# Substitutions in a minibinder against a RICIN domain-containing protein

Target, a RICIN domain-containing protein from Streptomycetaceae: MSRAPPRPPPEPLRRAPRALRAGPGAPGTCGEAEDRETSTGLPFLTPCTGSEDQVWIVRADRSGGVQLIGAGNSACLEAAGTAGTAVAQQVCDGSARQSWQLVDLTGGESALRHRSSGLLLAAEGTGKVDEILQLRAASCTSDPACRPAAAFRL

Starting minibinder: QDFPDFLIDADNILSIDFIGDKLRIVYLDDDGNTHILDIKPNDDDYVTIYTEDGEEYTAPRDELDLFIYI

Predicted starting complex, target first:
Amino acid sequence: MSRAPPRPPPEPLRRAPRALRAGPGAPGTCGEAEDRETSTGLPFLTPCTGSEDQVWIVRADRSGGVQLIGAGNSACLEAAGTAGTAVAQQVCDGSARQSWQLVDLTGGESALRHRSSGLLLAAEGTGKVDEILQLRAASCTSDPACRPAAAFRL
Amino acid sequence: QDFPDFLIDADNILSIDFIGDKLRIVYLDDDGNTHILDIKPNDDDYVTIYTEDGEEYTAPRDELDLFIYI
């Protein structure tokens, strides 16, 4: 006798799982790792396609945050910690520069905070295609261009 | 064989949140049921996983990979 009942058929089309998007781009944009043999580069926003270069692994780190790892290149999202500077990918080393956390904003929105600097993961501008990712100050809640480019709904 | 295999696709994650010192993941299983895992890092190589049933597991840090879009 089977120890467990057979699994039911695959999910109905009406209940297909939705992908979770947790990033600063405009709707329909996804942060994409560079398609390089090396593990470094500058991620940027592209139309969401489901490509492996747009998939990020969330892995708990030792400090109470997470690493964000490009599934296509195995590199960790890293920031130097200065507002207005680009966010890059580097070899995963467990450093505080590679540690992120999801934080709640007002109005049911969220952001990804860079734990070592307290700054937010944001788009270079308003979250359009071809913008790079960069750090922005957490206090940019009053600037409409800044807040939409960093805040998202899960 | 002290813990289950927690392979969760990005397509099945409903939410990710920090609750105190834990990462909380809400996901959809293959049968369409919603589940909650809380994950707490212990050291360089291991995490503690808390299930909604109140069970605790220790797993290598890289065996619970969660996938998202940014």

All structures and binding effects here come from computation, not measurement.

## Trial 1

Binder G32, in strand 3, has no lasting target contact. With G32→V alone, would predicted binding stay the same?

Result: Yes, roughly, though the variant's pose is uncertain, which leaves some doubt. The starting design remains the parent.

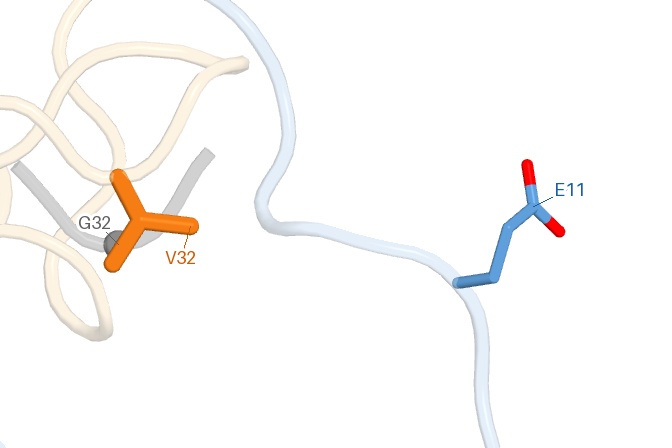
G32→V near target E11, with old side chains gray, new ones orange and target residues blue. Throughout, dashed lines are the polar contacts of just the one model drawn; the description keeps to bonds found in a majority of the models.

## Trial 2

Binder D31 makes no steady contact, D43 grazes target R62, and L66 in strand 6 hydrogen-bonds backbone to backbone with target V58. Should D31→S + D43→A + L66→E keep, gain or lose binding?

Result: It is predicted to lose binding and is dropped. No reliable pose emerges. Charge beside the nonpolar V58 is a plausible cause, but is not isolated.

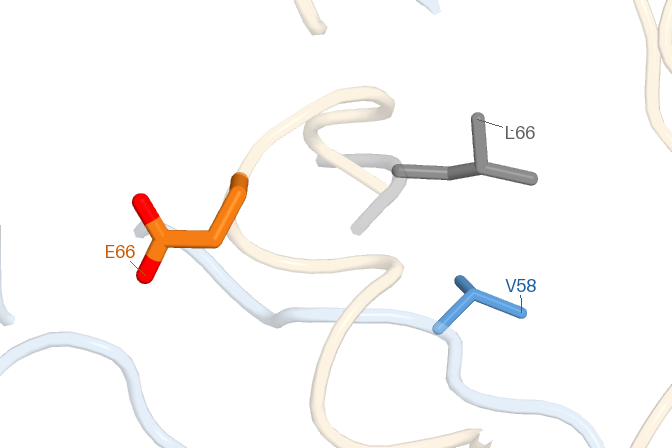
L66→E overlaid on the parent's pose, with target V58.

## Trial 3

Binder L14, in strand 1, brushes target L20, while G32 has no regular partner. Weaker or stronger with L14→A + G32→N?

Result: Neither, as modelled, so the parent stays. The pose shifts and neither new residue holds a contact, suggesting that these side chains contribute little.

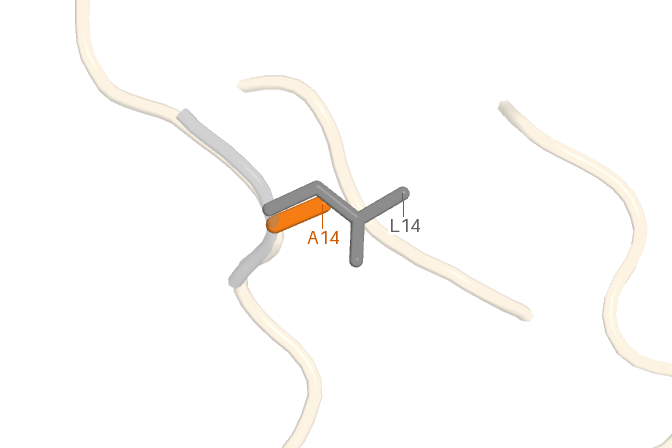
L14→A, with the parent overlaid on the new pose and no target residue close enough to draw.

## Trial 4

Binder I68, in strand 6, nestles against target L20, W56 and V58 and pairs with the W56 backbone. Does I68→D give the target a stronger partner?

Result: No, a weaker one is predicted, with no dependable pose, and it is discarded. Aspartate probably pays to shed its water in this hydrophobic patch and finds nothing to compensate.

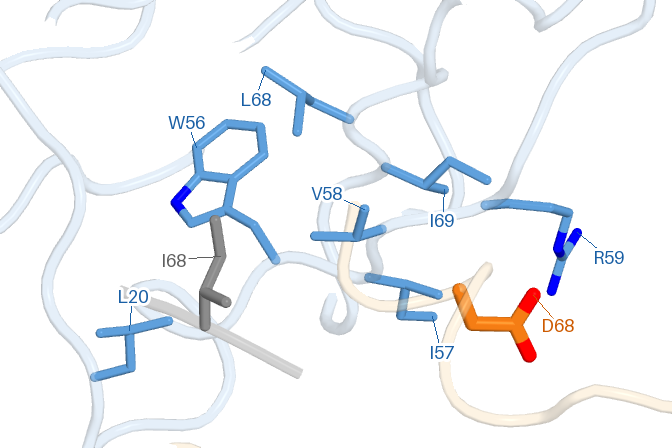
I68→D overlaid on the parent's pose, with target L20, W56, V58 and neighbors.

## Trial 5

Binder loop residue A10 lightly touches target R18, A19 and L20, and L66 pairs with the target's V58 backbone. Is A10→P + L66→I likely to hurt the interaction?

Result: No, it is predicted to help, and becomes the parent. Binder P10 gains a backbone hydrogen bond with target L20, while I66 keeps its bond and adds side-chain contact with V58. Proline may steady the loop, and β-branched isoleucine suits a strand. Either could be responsible.

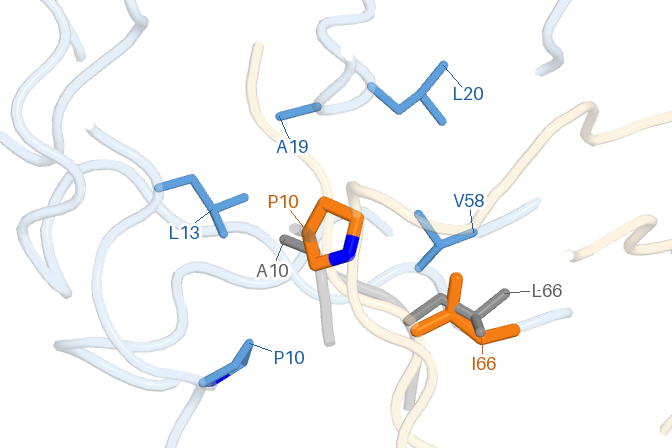
L66→I + A10→P, with target residues including A19, L20 and V58.

## Trial 6

Binder I16 rests on target L20, and F67 on target P10, V55 and I57. Binder Y69 contacts target A19, R21, C30, G50, Q54 and V55, with backbone bonds to L20 and A22. Should we expect improvement from I16→M + F67→Y + Y69→I?

Result: No, expect a decline, so the parent stands. The pose is uncertain. Losing the broad tyrosine ring at 69 seems the likeliest cause, though the other substitutions may contribute.

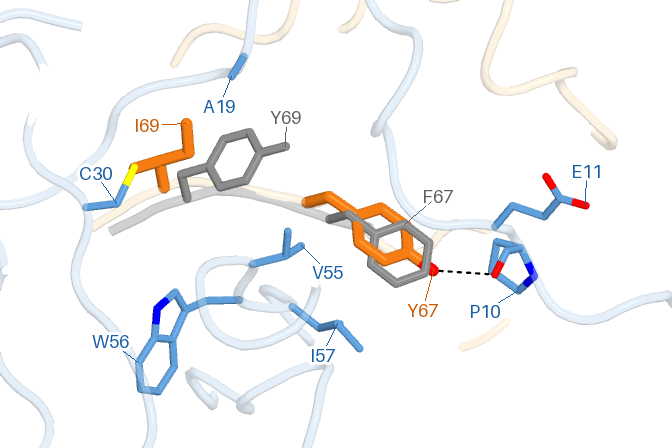
Y69→I + F67→Y, with target residues including A19, C30, V55 and I57.

## Trial 7

Binder D5 has no lasting contact, L23 lies against target V66, and I66 against target V58. With D5→N + L23→M + I66→K, would predicted binding stay the same?

Result: No, it falls sharply, with no trustworthy pose, and the set is dropped. Charge at binder position 66 again accompanies a loss, suggesting a nonpolar preference without proving it.

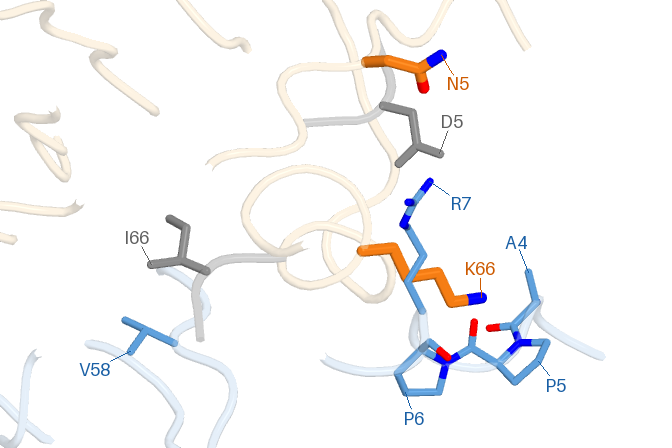
I66→K + D5→N overlaid on the parent's pose, with target A4 to R7 and V58.

## Trial 8

Binder F18 covers target G64, G65, V66 and Q101, and L23 also meets V66. The binder's terminal I70 sits against target W56 and L68, its backbone bonded to G31. Should F18→L + L23→F + I70→F keep, gain or lose binding?

Result: A large loss is predicted, and the parent is kept. The variant cannot be placed reliably. The new rings may crowd sites suited to smaller side chains, and replacing F18 may also matter.

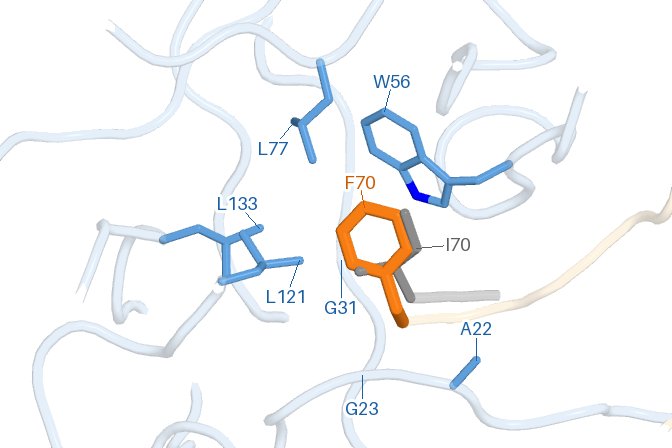
I70→F, with target residues including G31, W56, L121 and L133.

## Trial 9

Binder D45 lies in a loop without steady target contact. Weaker or stronger with D45→N?

Result: Neither, by prediction, so the parent stays. Asparagine finds no partner either, suggesting that this charge matters little. Binder P10 loses its backbone bond to target L20 without evident cost.

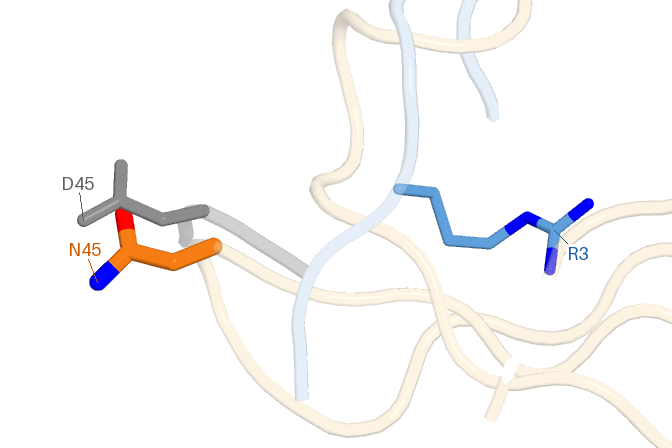
D45→N, with target R3.

## Trial 10

Binder D11 hydrogen-bonds to the target's A19 backbone, F18 covers target G64 to V66 and Q101, and F67 meets target P10, V55 and I57. Does D11→E + F18→M + F67→K make a stronger partner?

Result: Yes, the prediction is stronger, and this becomes the parent. Binder E11 now leans on target P17 and A19, M18 trades Q101 for A60, and K67 keeps only V55. Binder L23 moves from target V66 to V58. Flexible methionine may fit the surface better, but the credit cannot be divided. Evidently neither ring is indispensable.

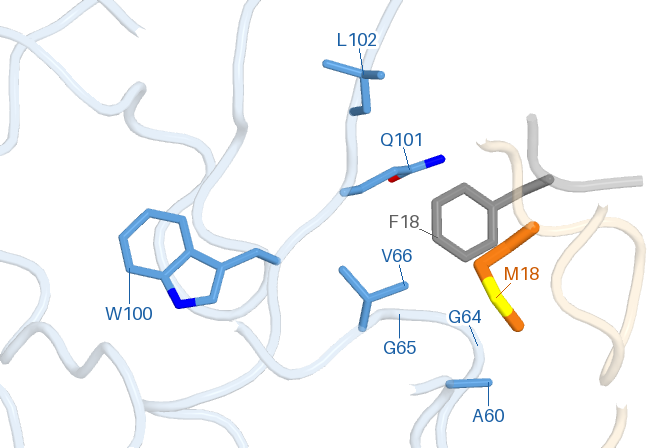
F18→M, with target residues including A60, G64, G65 and V66.

## Trial 11

Binder I16, in strand 1, sits against target L20 and V58, while E56 has no steady contact. Is I16→E + E56→N likely to hurt?

Result: Yes, it is predicted to hurt, and is discarded. The pose shifts and E16 retains only L20. Binder M18 loses target A60 and G64, and L23 loses V58. A carboxylate probably unsettles this nonpolar cluster, although it is not tested alone.

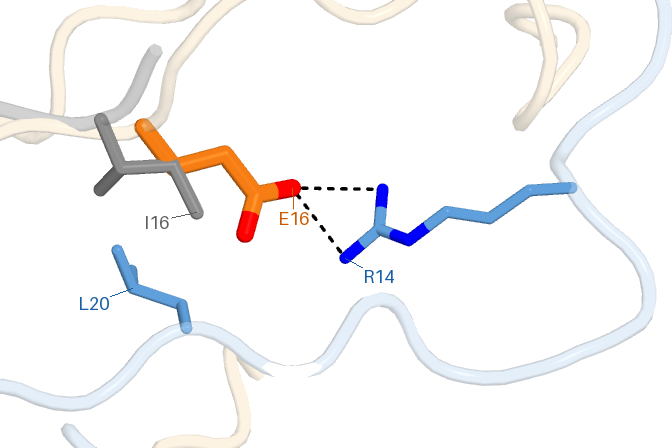
I16→E, with the parent overlaid on the new pose, beside target R14 and L20.

## Trial 12

Binder loop residue R61 presses against target R59, bringing positive charges together. Should we expect improvement from R61→D?

Result: Yes, improvement is expected, and D61 carries forward. It only grazes R59, so relief of repulsion is a likelier explanation than a salt bridge.

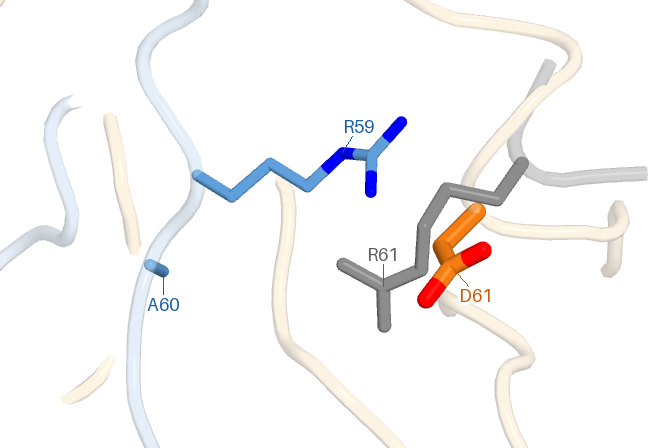
R61→D, with target R59 and A60.

## Trial 13

Neither binder L7, in a loop, nor A59, in strand 5, holds a target contact. With L7→K + A59→M, would predicted binding stay the same?

Result: No, it increases, and both join the parent. Neither new residue engages the target steadily, so contacts do not explain the gain.

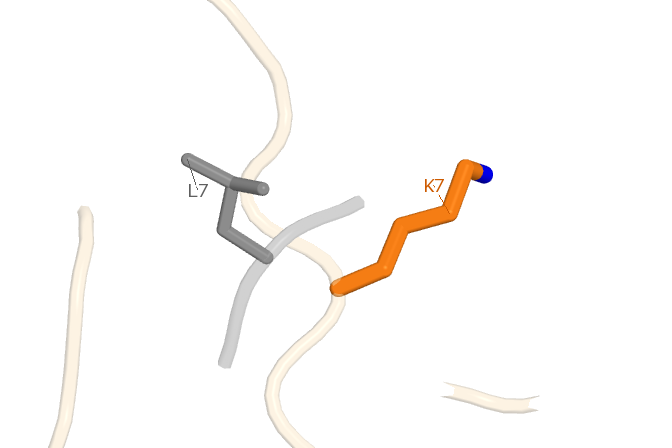
L7→K, with the parent overlaid on the new pose and no target residue close enough to draw.

## Trial 14

Binder L14 skims target L20, and I66 meets target V58 through both backbone and side chain. Should L14→V + I66→E keep, gain or lose binding?

Result: A large loss is predicted, with no dependable pose, and the pair is dropped. Position 14 tolerated alanine earlier, whereas every variant charged at 66 has declined, making glutamate the main suspect.

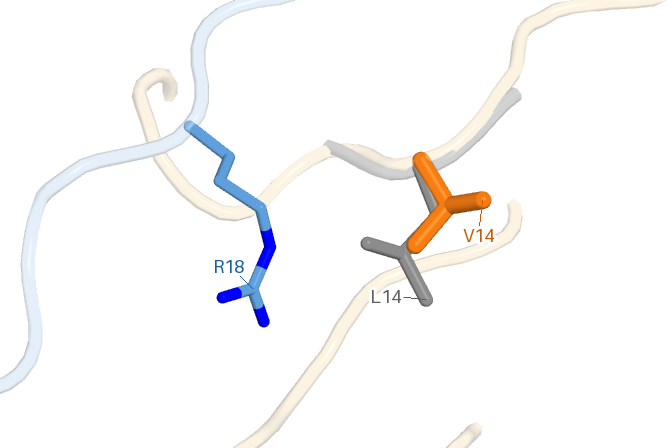
L14→V overlaid on the parent's pose, with target R18.

## Trial 15

Binder D65, in strand 6, formed a salt bridge with target R59 at the start but now only brushes I57 and R59. Weaker or stronger with D65→Q?

Result: Stronger, as modelled, giving a new parent. Q65 just reaches target I57, and binder L23 gains contact with target A60. A neutral side chain may sit more comfortably beside isoleucine, though such light contact explains little.

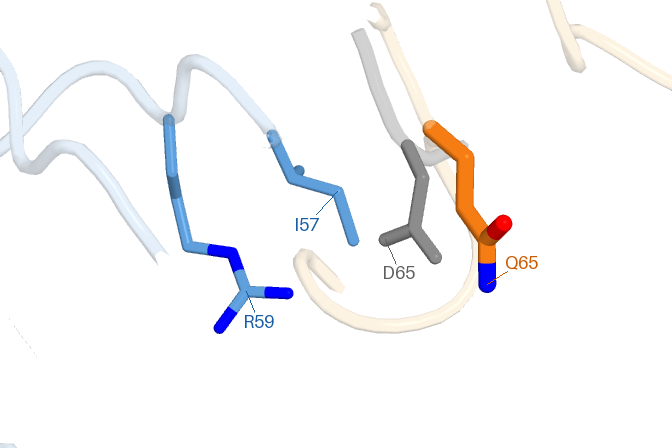
D65→Q, with target I57 and R59.

## Trial 16

Binder D61 now rests against target R59, which D62 touches lightly. Does D61→K + D62→R make a stronger partner?

Result: No, a weaker one is predicted, so both aspartates stay. The new residues touch R59 much as before, and binder Y69 loses target V55. Repulsion from R59 is the likely reason, consistent with trial 12.

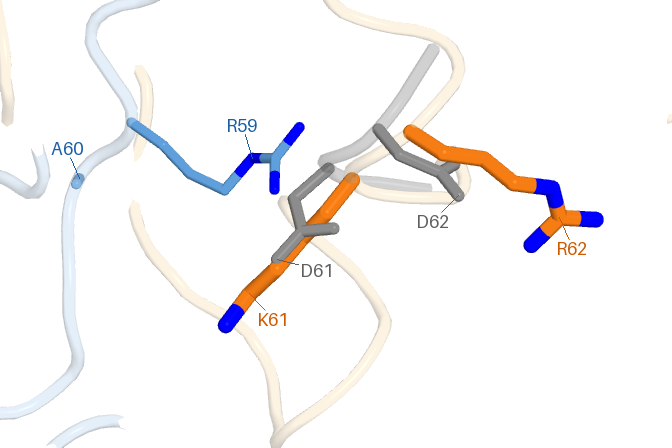
D61→K + D62→R, with target R59 and A60.

## Trial 17

Binder D53 has no lasting contact, while I68 fits against target L20, W56 and V58. Is D53→G + I68→L likely to hurt?

Result: Yes, the prediction worsens, and the parent is kept. Binder L68 keeps the backbone bond to target W56 but no longer packs against it. Binder P10 loses its bond to target L20, and Y69 loses V55, despite new contacts at L23 and Q65. Isoleucine's shape may matter here, though glycine could also loosen the binder.

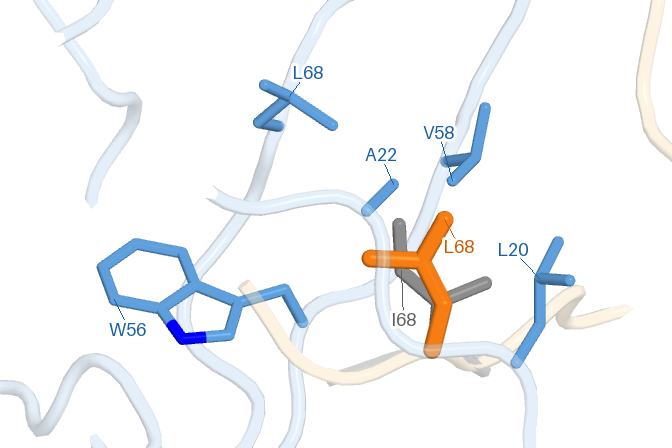
I68→L, with target L20, A22, W56, V58 and L68.

## What this target wants

The best design comes from trial 15. It is predicted to bind far better than the start, with a confidently modelled interface: QDFPDFKIDPENILSIDMIGDKLRIVYLDDDGNTHILDIKPNDDDYVTIYTEDGEEYTMPDDELQIKIYI

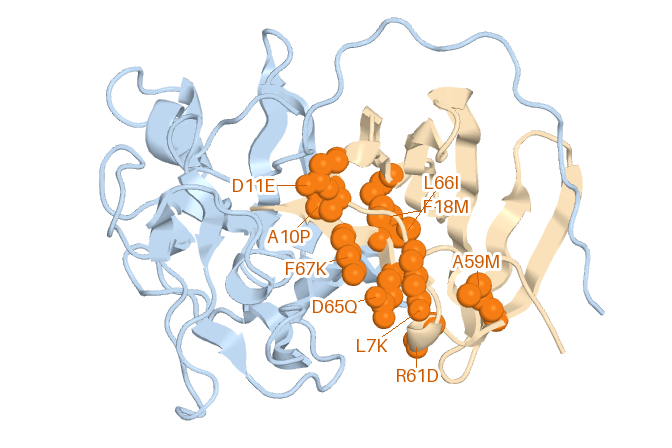
The final complex, with the target pale blue, the binder pale orange and side chains that differ from the start as orange spheres.

The predictions favor a binder whose C-terminal residues make backbone hydrogen bonds with target V58, W56, L20, A22 and G31. Along that stretch, they favor isoleucine at binder positions 66, 68 and 70, against target V58, L20, W56 and L68, and a broad tyrosine at 69. Position 67 accepts lysine.

Around this core, the best model has binder P10 and E11 on target A19, nonpolar I13 and I16 on L20, and L23 and P41 on A60. Near target R59, the predictions prefer aspartate at binder position 61 and neutral glutamine at 65.

They disfavor charge at binder position 68 and positive charge facing target R59. Charge at 16 or 66 and extra bulk at 23 or 70 also look best avoided, though that evidence comes only from combined substitutions.